Q: What chemical problem does this site pose for a binder?

A: The site, on a toprim domain-containing protein from Erysipelotrichales, is largely polar. Acidic and basic side chains lie among amides across helices, loops and a strand, so a binder must pay for the water it displaces with well-placed hydrogen bonds, charges and packing. All structures and effects here are computational, with each verdict resting on a prediction rather than an assay.

Q: The binder is a nanobody, and both chains are numbered sequentially.

Target: MKNNNSRTLHVFESTIDLLSYLTLEKRKDSIFHRDNYLSIDGATLIGKSITNSTLPVALDHFLNKNDIRTIKLHLDNDRAGKDTTKIIYHHLHEQYEIQDCSPKKYKDVNEQLVKTDVKNHQIRIQ

Starting binder: QVQLVETGGGLVQPGGSLKLSCAASGSISSFKAMGWYRQAPGKQRELVATMRLGRPPYSEDSVKGRFTISRDNAKNTVYLQMNSLKPEDTAVYYCNAWKLRGGVIDYWGQGTQVTVSS

The two are predicted to dock like this:
């Protein structure tokens, strides 16, 4: 999803996480889709050295074709997601403002949505 | 504080050419990116072309092959060469640049009018 009026890019590990994030944001504000949103559709573990790692292709391609200045990372709260966050930071932190926005309490953004829905449903049922 | 001033706009016939200039009041070597945007009356501002360290220059699909962004560091100037101009290219063209200094610092010019009409 692109918005040429925004220079903020939100990066997700999967399309499901991206859609879950947009659902959570819509609940907070009637105005949504204000930024750019990208799923990289996977995660990469760091092998022997981060210097041998490469930037995810989808992210690299998106940055070549869009005027982005701030990148907000919403990758999974597991080893693969954390390694991918480190890889992205390693390659981009001198050229872009990077923010780690990965879920802290949940494995991923989709789990956050699902467990928030369960809590909200329990509150409504006395 | 850096200022950006656009020049080179004007009235031109379809198929014609213009070269826009964006002069900075300070060094452009510290900018992470520089680019050109445009806004036609009643429309949202849109990206036209951008240029940054470590990446190829980018032009939006509607202008690709016709517009070329470039820079001259010695003159602290960024250019937009516009060829094969069409009436739909009519807009105010804005220069933009930004840099990182503990956060994002954003600079915009005041714009230059480009009108493509017979």
């Amino acid at each position: 999803m692109k918005n040429n009026n925004s220079r903020t890019l939100h990066v997700f590990e999967s399309t499901i996480d991206l859609l879950s994030y947009l659902t959570l944001e819509k609940r907070k504000d009637s105005i949504f889709h204000r930024d750019n949103y990208l799923s990289i559709d996977g995660a990469t573990l760091i092998g022997k050295s981060i210097t041998n790692s490469t930037l995810p292709v989808a992210l690299d391609h998106f940055l070549n074709k869009n005027d982005i200045r701030t990148i907000k990372l919403h990758l999974d709260n597991d080893r693969a997601g954390k390694d991918t966050t480190k890889i992205i930071y390693h390659h981009l932190h001198e050229q872009y403002e990077i923010q780690d926005c990965s879920p802290k309490k949940y494995k991923d953004v989709n789990e956050q949505l699902v467990k928030t829905d369960v809590k909200n449903h329990q509150i409504r049922i006395q | 504080q850096v200022q950006l001033v656009e020049t080179g706009g004007g009235l031109v016939q379809p198929g014609g050419s213009l070269k826009l200039s964006c002069a900075a009041s300070g060094s452009i070597s510290s900018f992470k990116a520089m680019g050109w945007y445009r806004q036609a009356p009643g429309k949202q501002r849109e990206l036209v072309a951008t240029m940054r360290l470590g990446r190829p220059p980018y032009s939006e699909d509607s202008v690709k092959g016709r517009f070329t962004i470039s820079r001259d560091n010695a003159k602290n100037t960024v250019y937009l060469q516009m060829n094969s101009l069409k009436p739909e290219d009519t807009a105010v063209y804005y220069c933009n640049a930004w840099k990182l200094r503990g956060g994002v610092i954003d600079y915009w010019g005041q714009g230059t009018q480009v009108t493509v009409s017979s």

Does R55->Y + P56->I + Y58->F + L100->I make it a weaker binder?

A: Yes, it is predicted to be far weaker. In the parent, CDR2's R55 forms a salt bridge with target D60, while P56 and Y58 rest on target N64 and K65, and CDR3's L100 lies against target Y96 and E97. The variant has no reliable placement, and the four mutations cannot be judged separately.

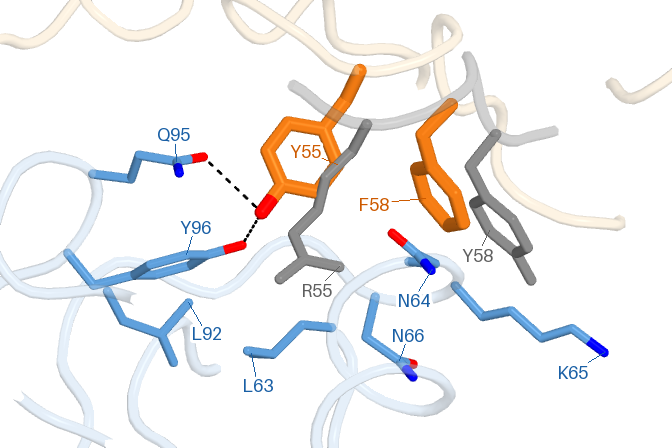
R55->Y and Y58->F near target L63, N64, K65 and Y96, with old side chains gray, new ones orange and target residues blue, as in all close-ups. In every panel, a dashed line is a polar contact in that particular model; the description keeps to bonds found in a majority of the models.

Q: Does G54->Y give the target a stronger partner than the parent?

A: Yes, a stronger one in the prediction. This CDR2 glycine has no lasting contact, whereas tyrosine packs against target Q95. Binder R52 also trades its hydrogen bonds with target I68, Q95 and Y96 for bonds to the backbone of target L63, N64 and N66. Either the added surface or that rearrangement could explain the gain. This variant becomes the parent.

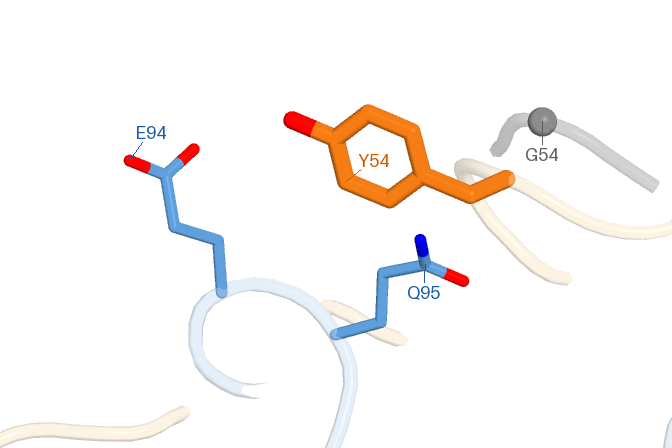
G54->Y beside target E94 and Q95.

Q: Does R55->S make the binder stick better?

A: No, modelled binding is far worse. Besides its salt bridge, the arginine hydrogen-bonds to the target's D60 backbone, N64 and Y96, and packs against L63 and N64. Serine, short and uncharged, keeps none of this, and binder R52 loses its bonds to target L63 and N64.

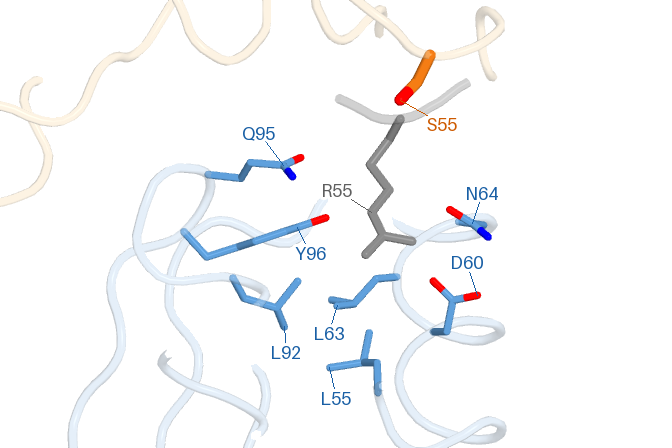
R55->S with target D60, L63, N64 and Y96.

Q: Is R55->Y alone predicted to be an improvement?

A: No, a large step backward, with no credible bound arrangement. Tyrosine offers bulk, but neither the positive charge for target D60 nor arginine's several hydrogen-bond donors. Taken with serine, this suggests that the position needs both reach and arginine's chemistry.

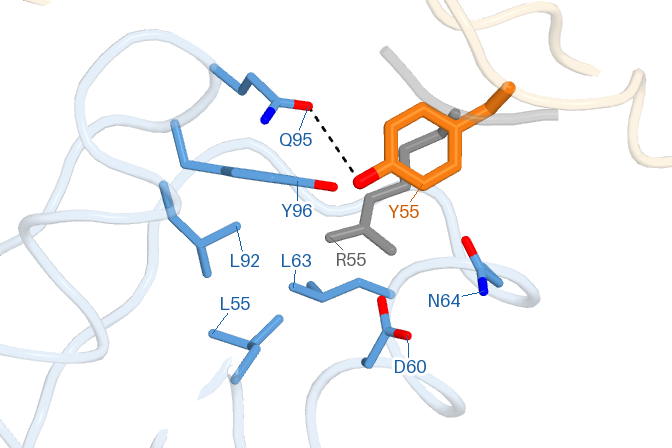
R55->Y with target D60, L63, N64 and Y96.

Q: Does the Y54->F + P56->T + Y58->F + L100->P variant lose affinity?

A: Yes, much predicted affinity is lost. F54 still meets target Q95 and adds E94, but T56 leaves target N64, F58 keeps target K65 without N66, and P100 gives up target Y96 and only grazes E97. Hydrogen bonds from binder Q44 to target N5 and binder N96 to target R7 also disappear. The loss may be spread over several positions.

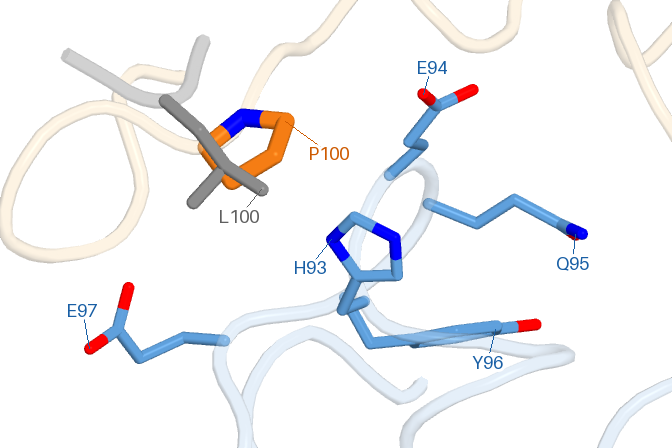
L100->P near target Y96 and E97.

Q: Is L100->I + G103->T an upgrade or a downgrade?

A: A predicted downgrade. Isoleucine keeps leucine's packing on target Y96 and E97, and position 103 only brushes target E97 either way. Binder T50 loses contact with target D67, but the contacts explain little. Replacing glycine might restrict the shape of CDR3.

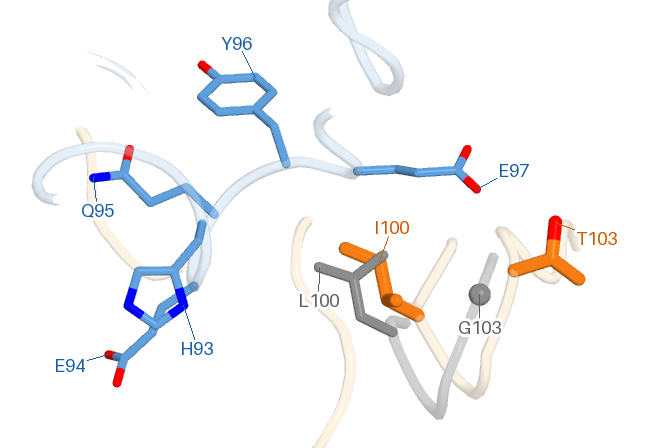
L100->I and G103->T near target Y96 and E97.

Q: Does R55->S + N96->L + W98->N + D106->N make a weaker binder?

A: Yes, far weaker by prediction, with no dependable placement. In the parent's CDR3, N96 hydrogen-bonds to target R7, W98 packs against target R69, and D106 forms salt bridges with both. R55->S is already very costly alone, so the share of the other three is unknown.

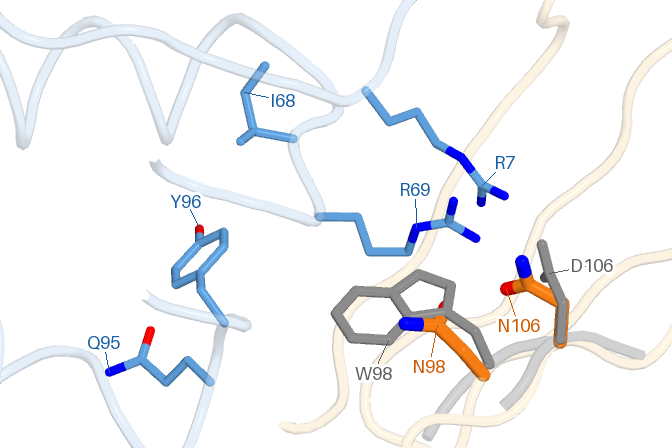
D106->N and W98->N near target R7 and R69, with the variant laid onto the parent's pose.

Q: Does K32->H + A33->T + L53->R + Y58->L give the target a stronger partner?

A: Yes, a stronger computed partner. In CDR1, H32 keeps lysine's hydrogen bond to the backbone of target E94 and adds packing on Q95. L58 covers target K65 and N66, as tyrosine does, and also D67, although binder L47 and T50 lose their packing there. Positions 33 and 53 make no steady contact before or after. The added packing may help, but no mutation is isolated, and all four carry forward.

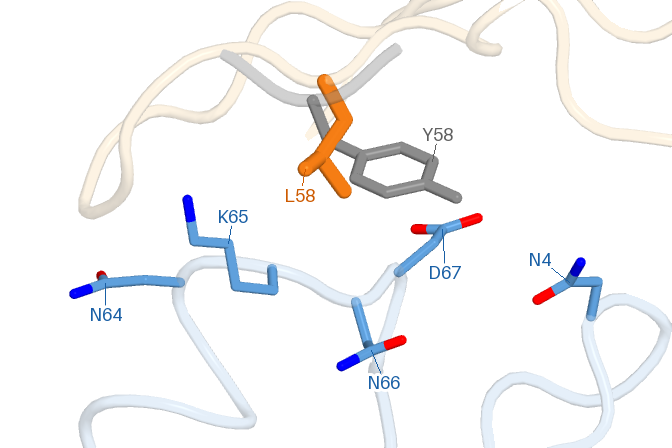
Y58->L beside target K65, N66 and D67.

Q: Does L58->I + L100->Y make the binder stick better?

A: No, predicted binding is worse. I58 still meets target K65, N66 and D67, and Y100 still meets target Y96 and E97. With the same partners throughout, the contacts do not explain the decline.

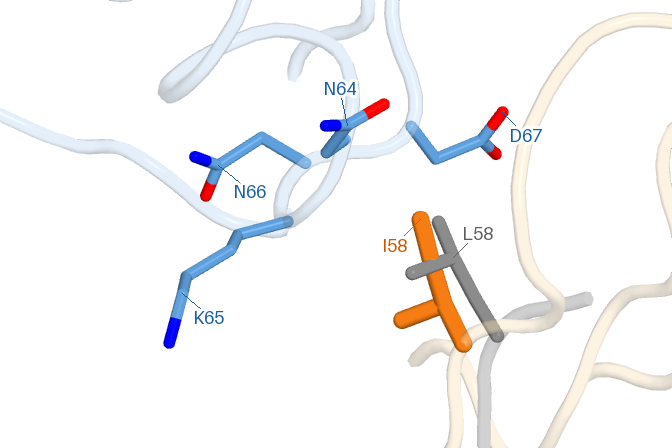
L58->I beside target K65, N66 and D67.

Q: Is L100->I by itself predicted to improve on the parent?

A: No, they are roughly equal, and the parent stays. Isoleucine keeps target Y96 and exchanges E97 for Q95, while binder L47 regains target D67. Either isomer seems to suit this patch, which casts suspicion on G103->T in the earlier pair, though that had a different parent.

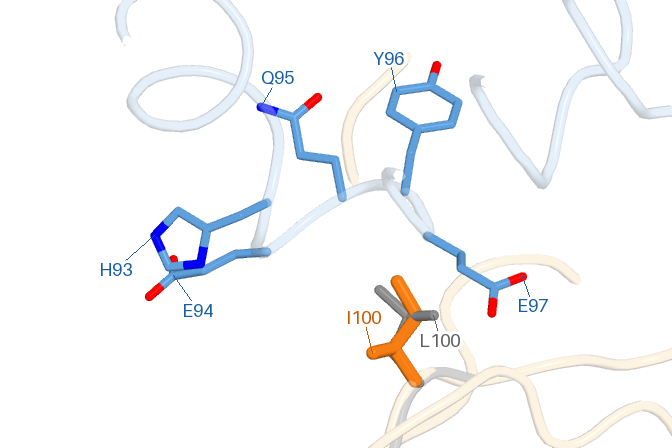
L100->I near target Q95, Y96 and E97.

Q: Does the M34->V + K99->T variant lose affinity?

A: No, it gains predicted affinity and becomes the parent. Neither position 34 in CDR1 nor 99 in CDR3 holds a contact with the target, before or after. The only addition is framework L47 packing on target D67, so the effect is probably indirect, perhaps through the way the loops sit.

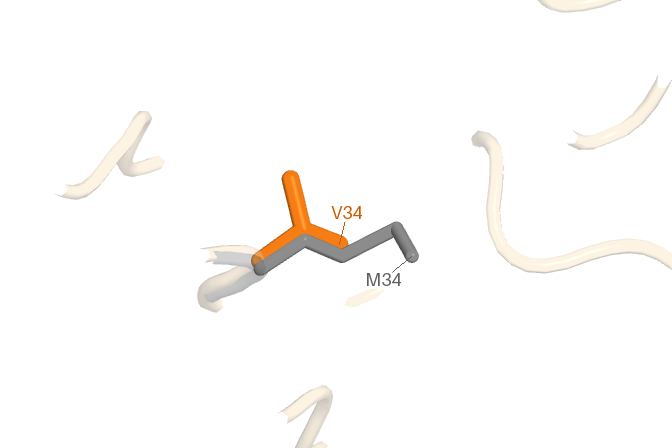
M34->V, with no target residue close enough to be drawn.

Q: Is N96->D + D106->H an upgrade or a downgrade?

A: A large downgrade in the model. The binder shifts, losing N96's hydrogen bond to target R7 and D106's salt bridges to target R7 and R69, and both replacements make only glancing contact. Binder V104 also leaves target R69. Moving the negative charge from 106 to 96 apparently cannot preserve the pairing with these arginines.

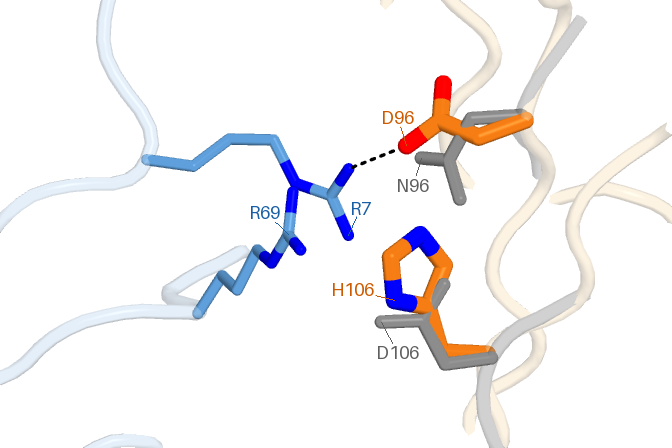
D106->H and N96->D near target R7 and R69, with the parent laid onto the new pose.

Q: Does Y54->F make a weaker binder?

A: No, predicted binding is essentially unchanged, and the parent keeps tyrosine. Both rings pack against target Q95, so the hydroxyl appears dispensable.

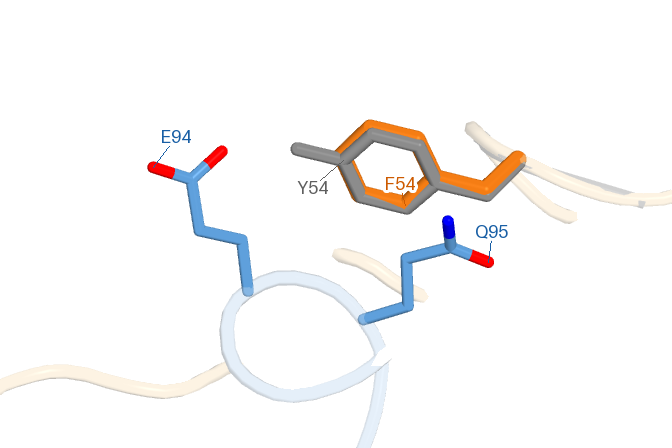
Y54->F beside target E94 and Q95.

Q: Does R52->I + L58->I + L100->V + D106->Q give the target a stronger partner?

A: No, a far weaker one is expected, and no convincing complex emerges. Isoleucine cannot supply R52's hydrogen bonds to the backbone of target L63, N64 and N66, and glutamine lacks D106's charge for target R7 and R69. These seem likelier causes than the two milder aliphatic swaps, but none is isolated.

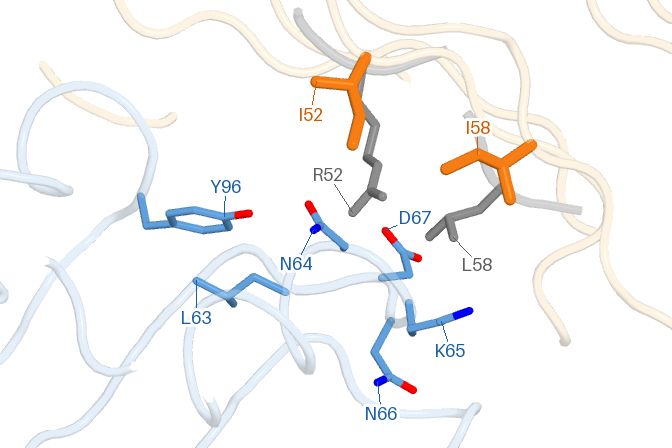
R52->I and L58->I near target L63, N64, K65, N66 and D67, with the variant laid onto the parent's pose.

Q: Does H32->K + Y54->L make the binder stick better?

A: No, computed binding is worse. Lysine keeps the hydrogen bond to target E94's backbone but loses histidine's packing on Q95, which L54 still touches. Both rings around that glutamine are gone, suggesting that flat side chains fit it better.

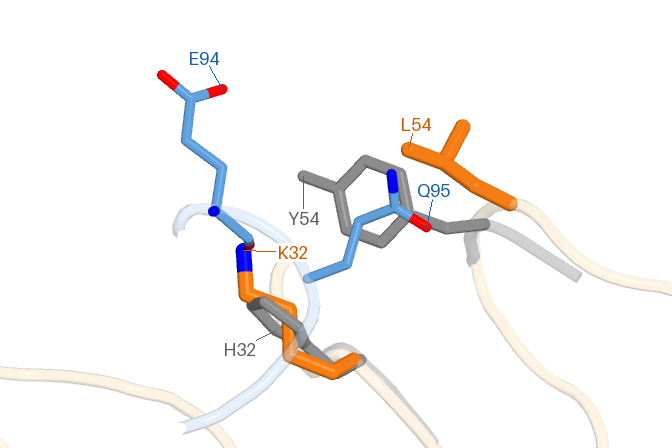
H32->K and Y54->L beside target E94 and Q95.

Q: Is L58->V + L100->W predicted to be an improvement?

A: No, a large step backward. The shorter valine keeps target K65 and N66 but not D67, which binder L47 also loses. Tryptophan retains target E97 but leaves Y96. One side chain may be too small and the other too bulky.

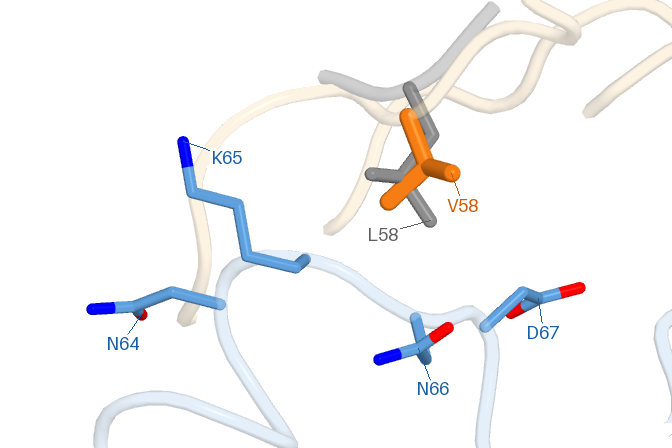
L58->V beside target K65, N66 and D67.

Q: Does the R52->Y + D106->G variant lose affinity?

A: Yes, predicted affinity falls steeply, and the binder's position is uncertain. Tyrosine is unlikely to reproduce R52's bonds to the backbone of target L63, N64 and N66, and glycine offers target R7 and R69 no charge. Either loss could be responsible.

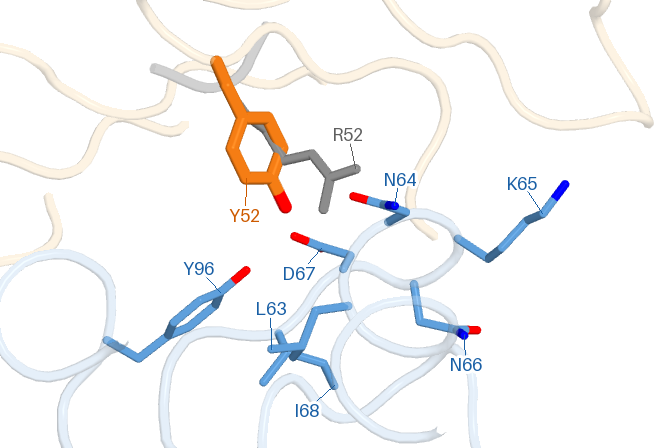
R52->Y near target L63, N64 and N66, with the variant laid onto the parent's pose.

Q: Is H32->V + R52->K + Y54->L + W98->R an upgrade or a downgrade?

A: A large predicted downgrade. V32 loses the hydrogen bond to target E94, and both it and L54 scarcely reach target Q95. K52 abandons arginine's backbone partners, instead bonding to the backbone of target I68 and packing on Y96. R98 still packs against target R69, but brings positive charge close to both R7 and R69, where repulsion is likely. The blame cannot be divided among them.

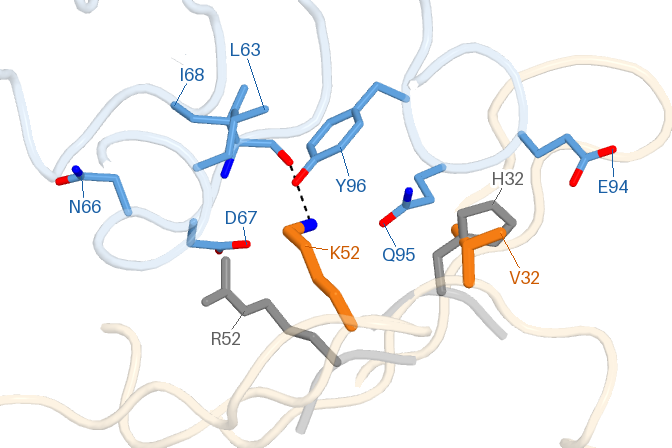
R52->K and H32->V near target L63, N66, I68, E94, Q95 and Y96.

Q: Which design is best overall?

A: The one carrying K32->H + A33->T + M34->V + L53->R + G54->Y + Y58->L + K99->T. It is predicted to bind far better than the start, with a confidently modelled interface.

Final binder: QVQLVETGGGLVQPGGSLKLSCAASGSISSFHTVGWYRQAPGKQRELVATMRRYRPPLSEDSVKGRFTISRDNAKNTVYLQMNSLKPEDTAVYYCNAWTLRGGVIDYWGQGTQVTVSS

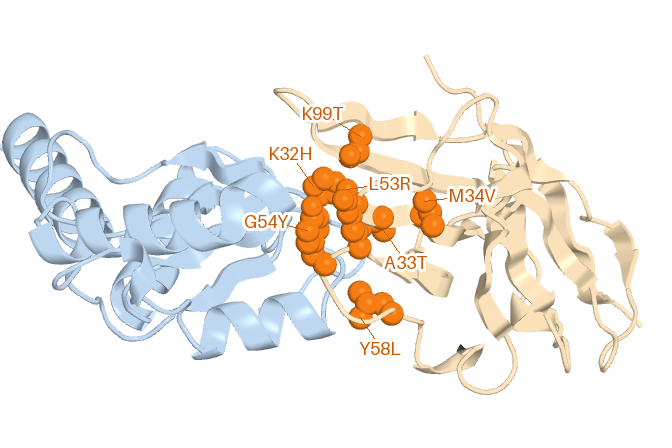
The whole final complex, with the target pale blue, the binder pale orange and side chains that differ from the start as orange spheres.

Q: What does this target want from a binder?

A: The predictions most clearly favor arginine at binder position 55, pairing with target D60 and bonding to N64 and Y96. They also favor R52 for the backbone of target L63, N64 and N66, and D106, alongside N96 and W98, for target R7 and R69, although that evidence comes from combined mutations.

Around these polar anchors, they favor fitted packing: tyrosine or phenylalanine at 54 and probably histidine at 32 against target Q95, leucine at 58 across target K65, N66 and D67, and leucine or isoleucine at 100 against target Y96. Binder V34 and T99 help as a pair without steady contacts of their own.

The predictions argue against replacing the charged anchors or adding positive charge near target R7 and R69. More tentatively, they disfavor isoleucine or valine at binder position 58, proline or large aromatics at 100, and threonine at 103.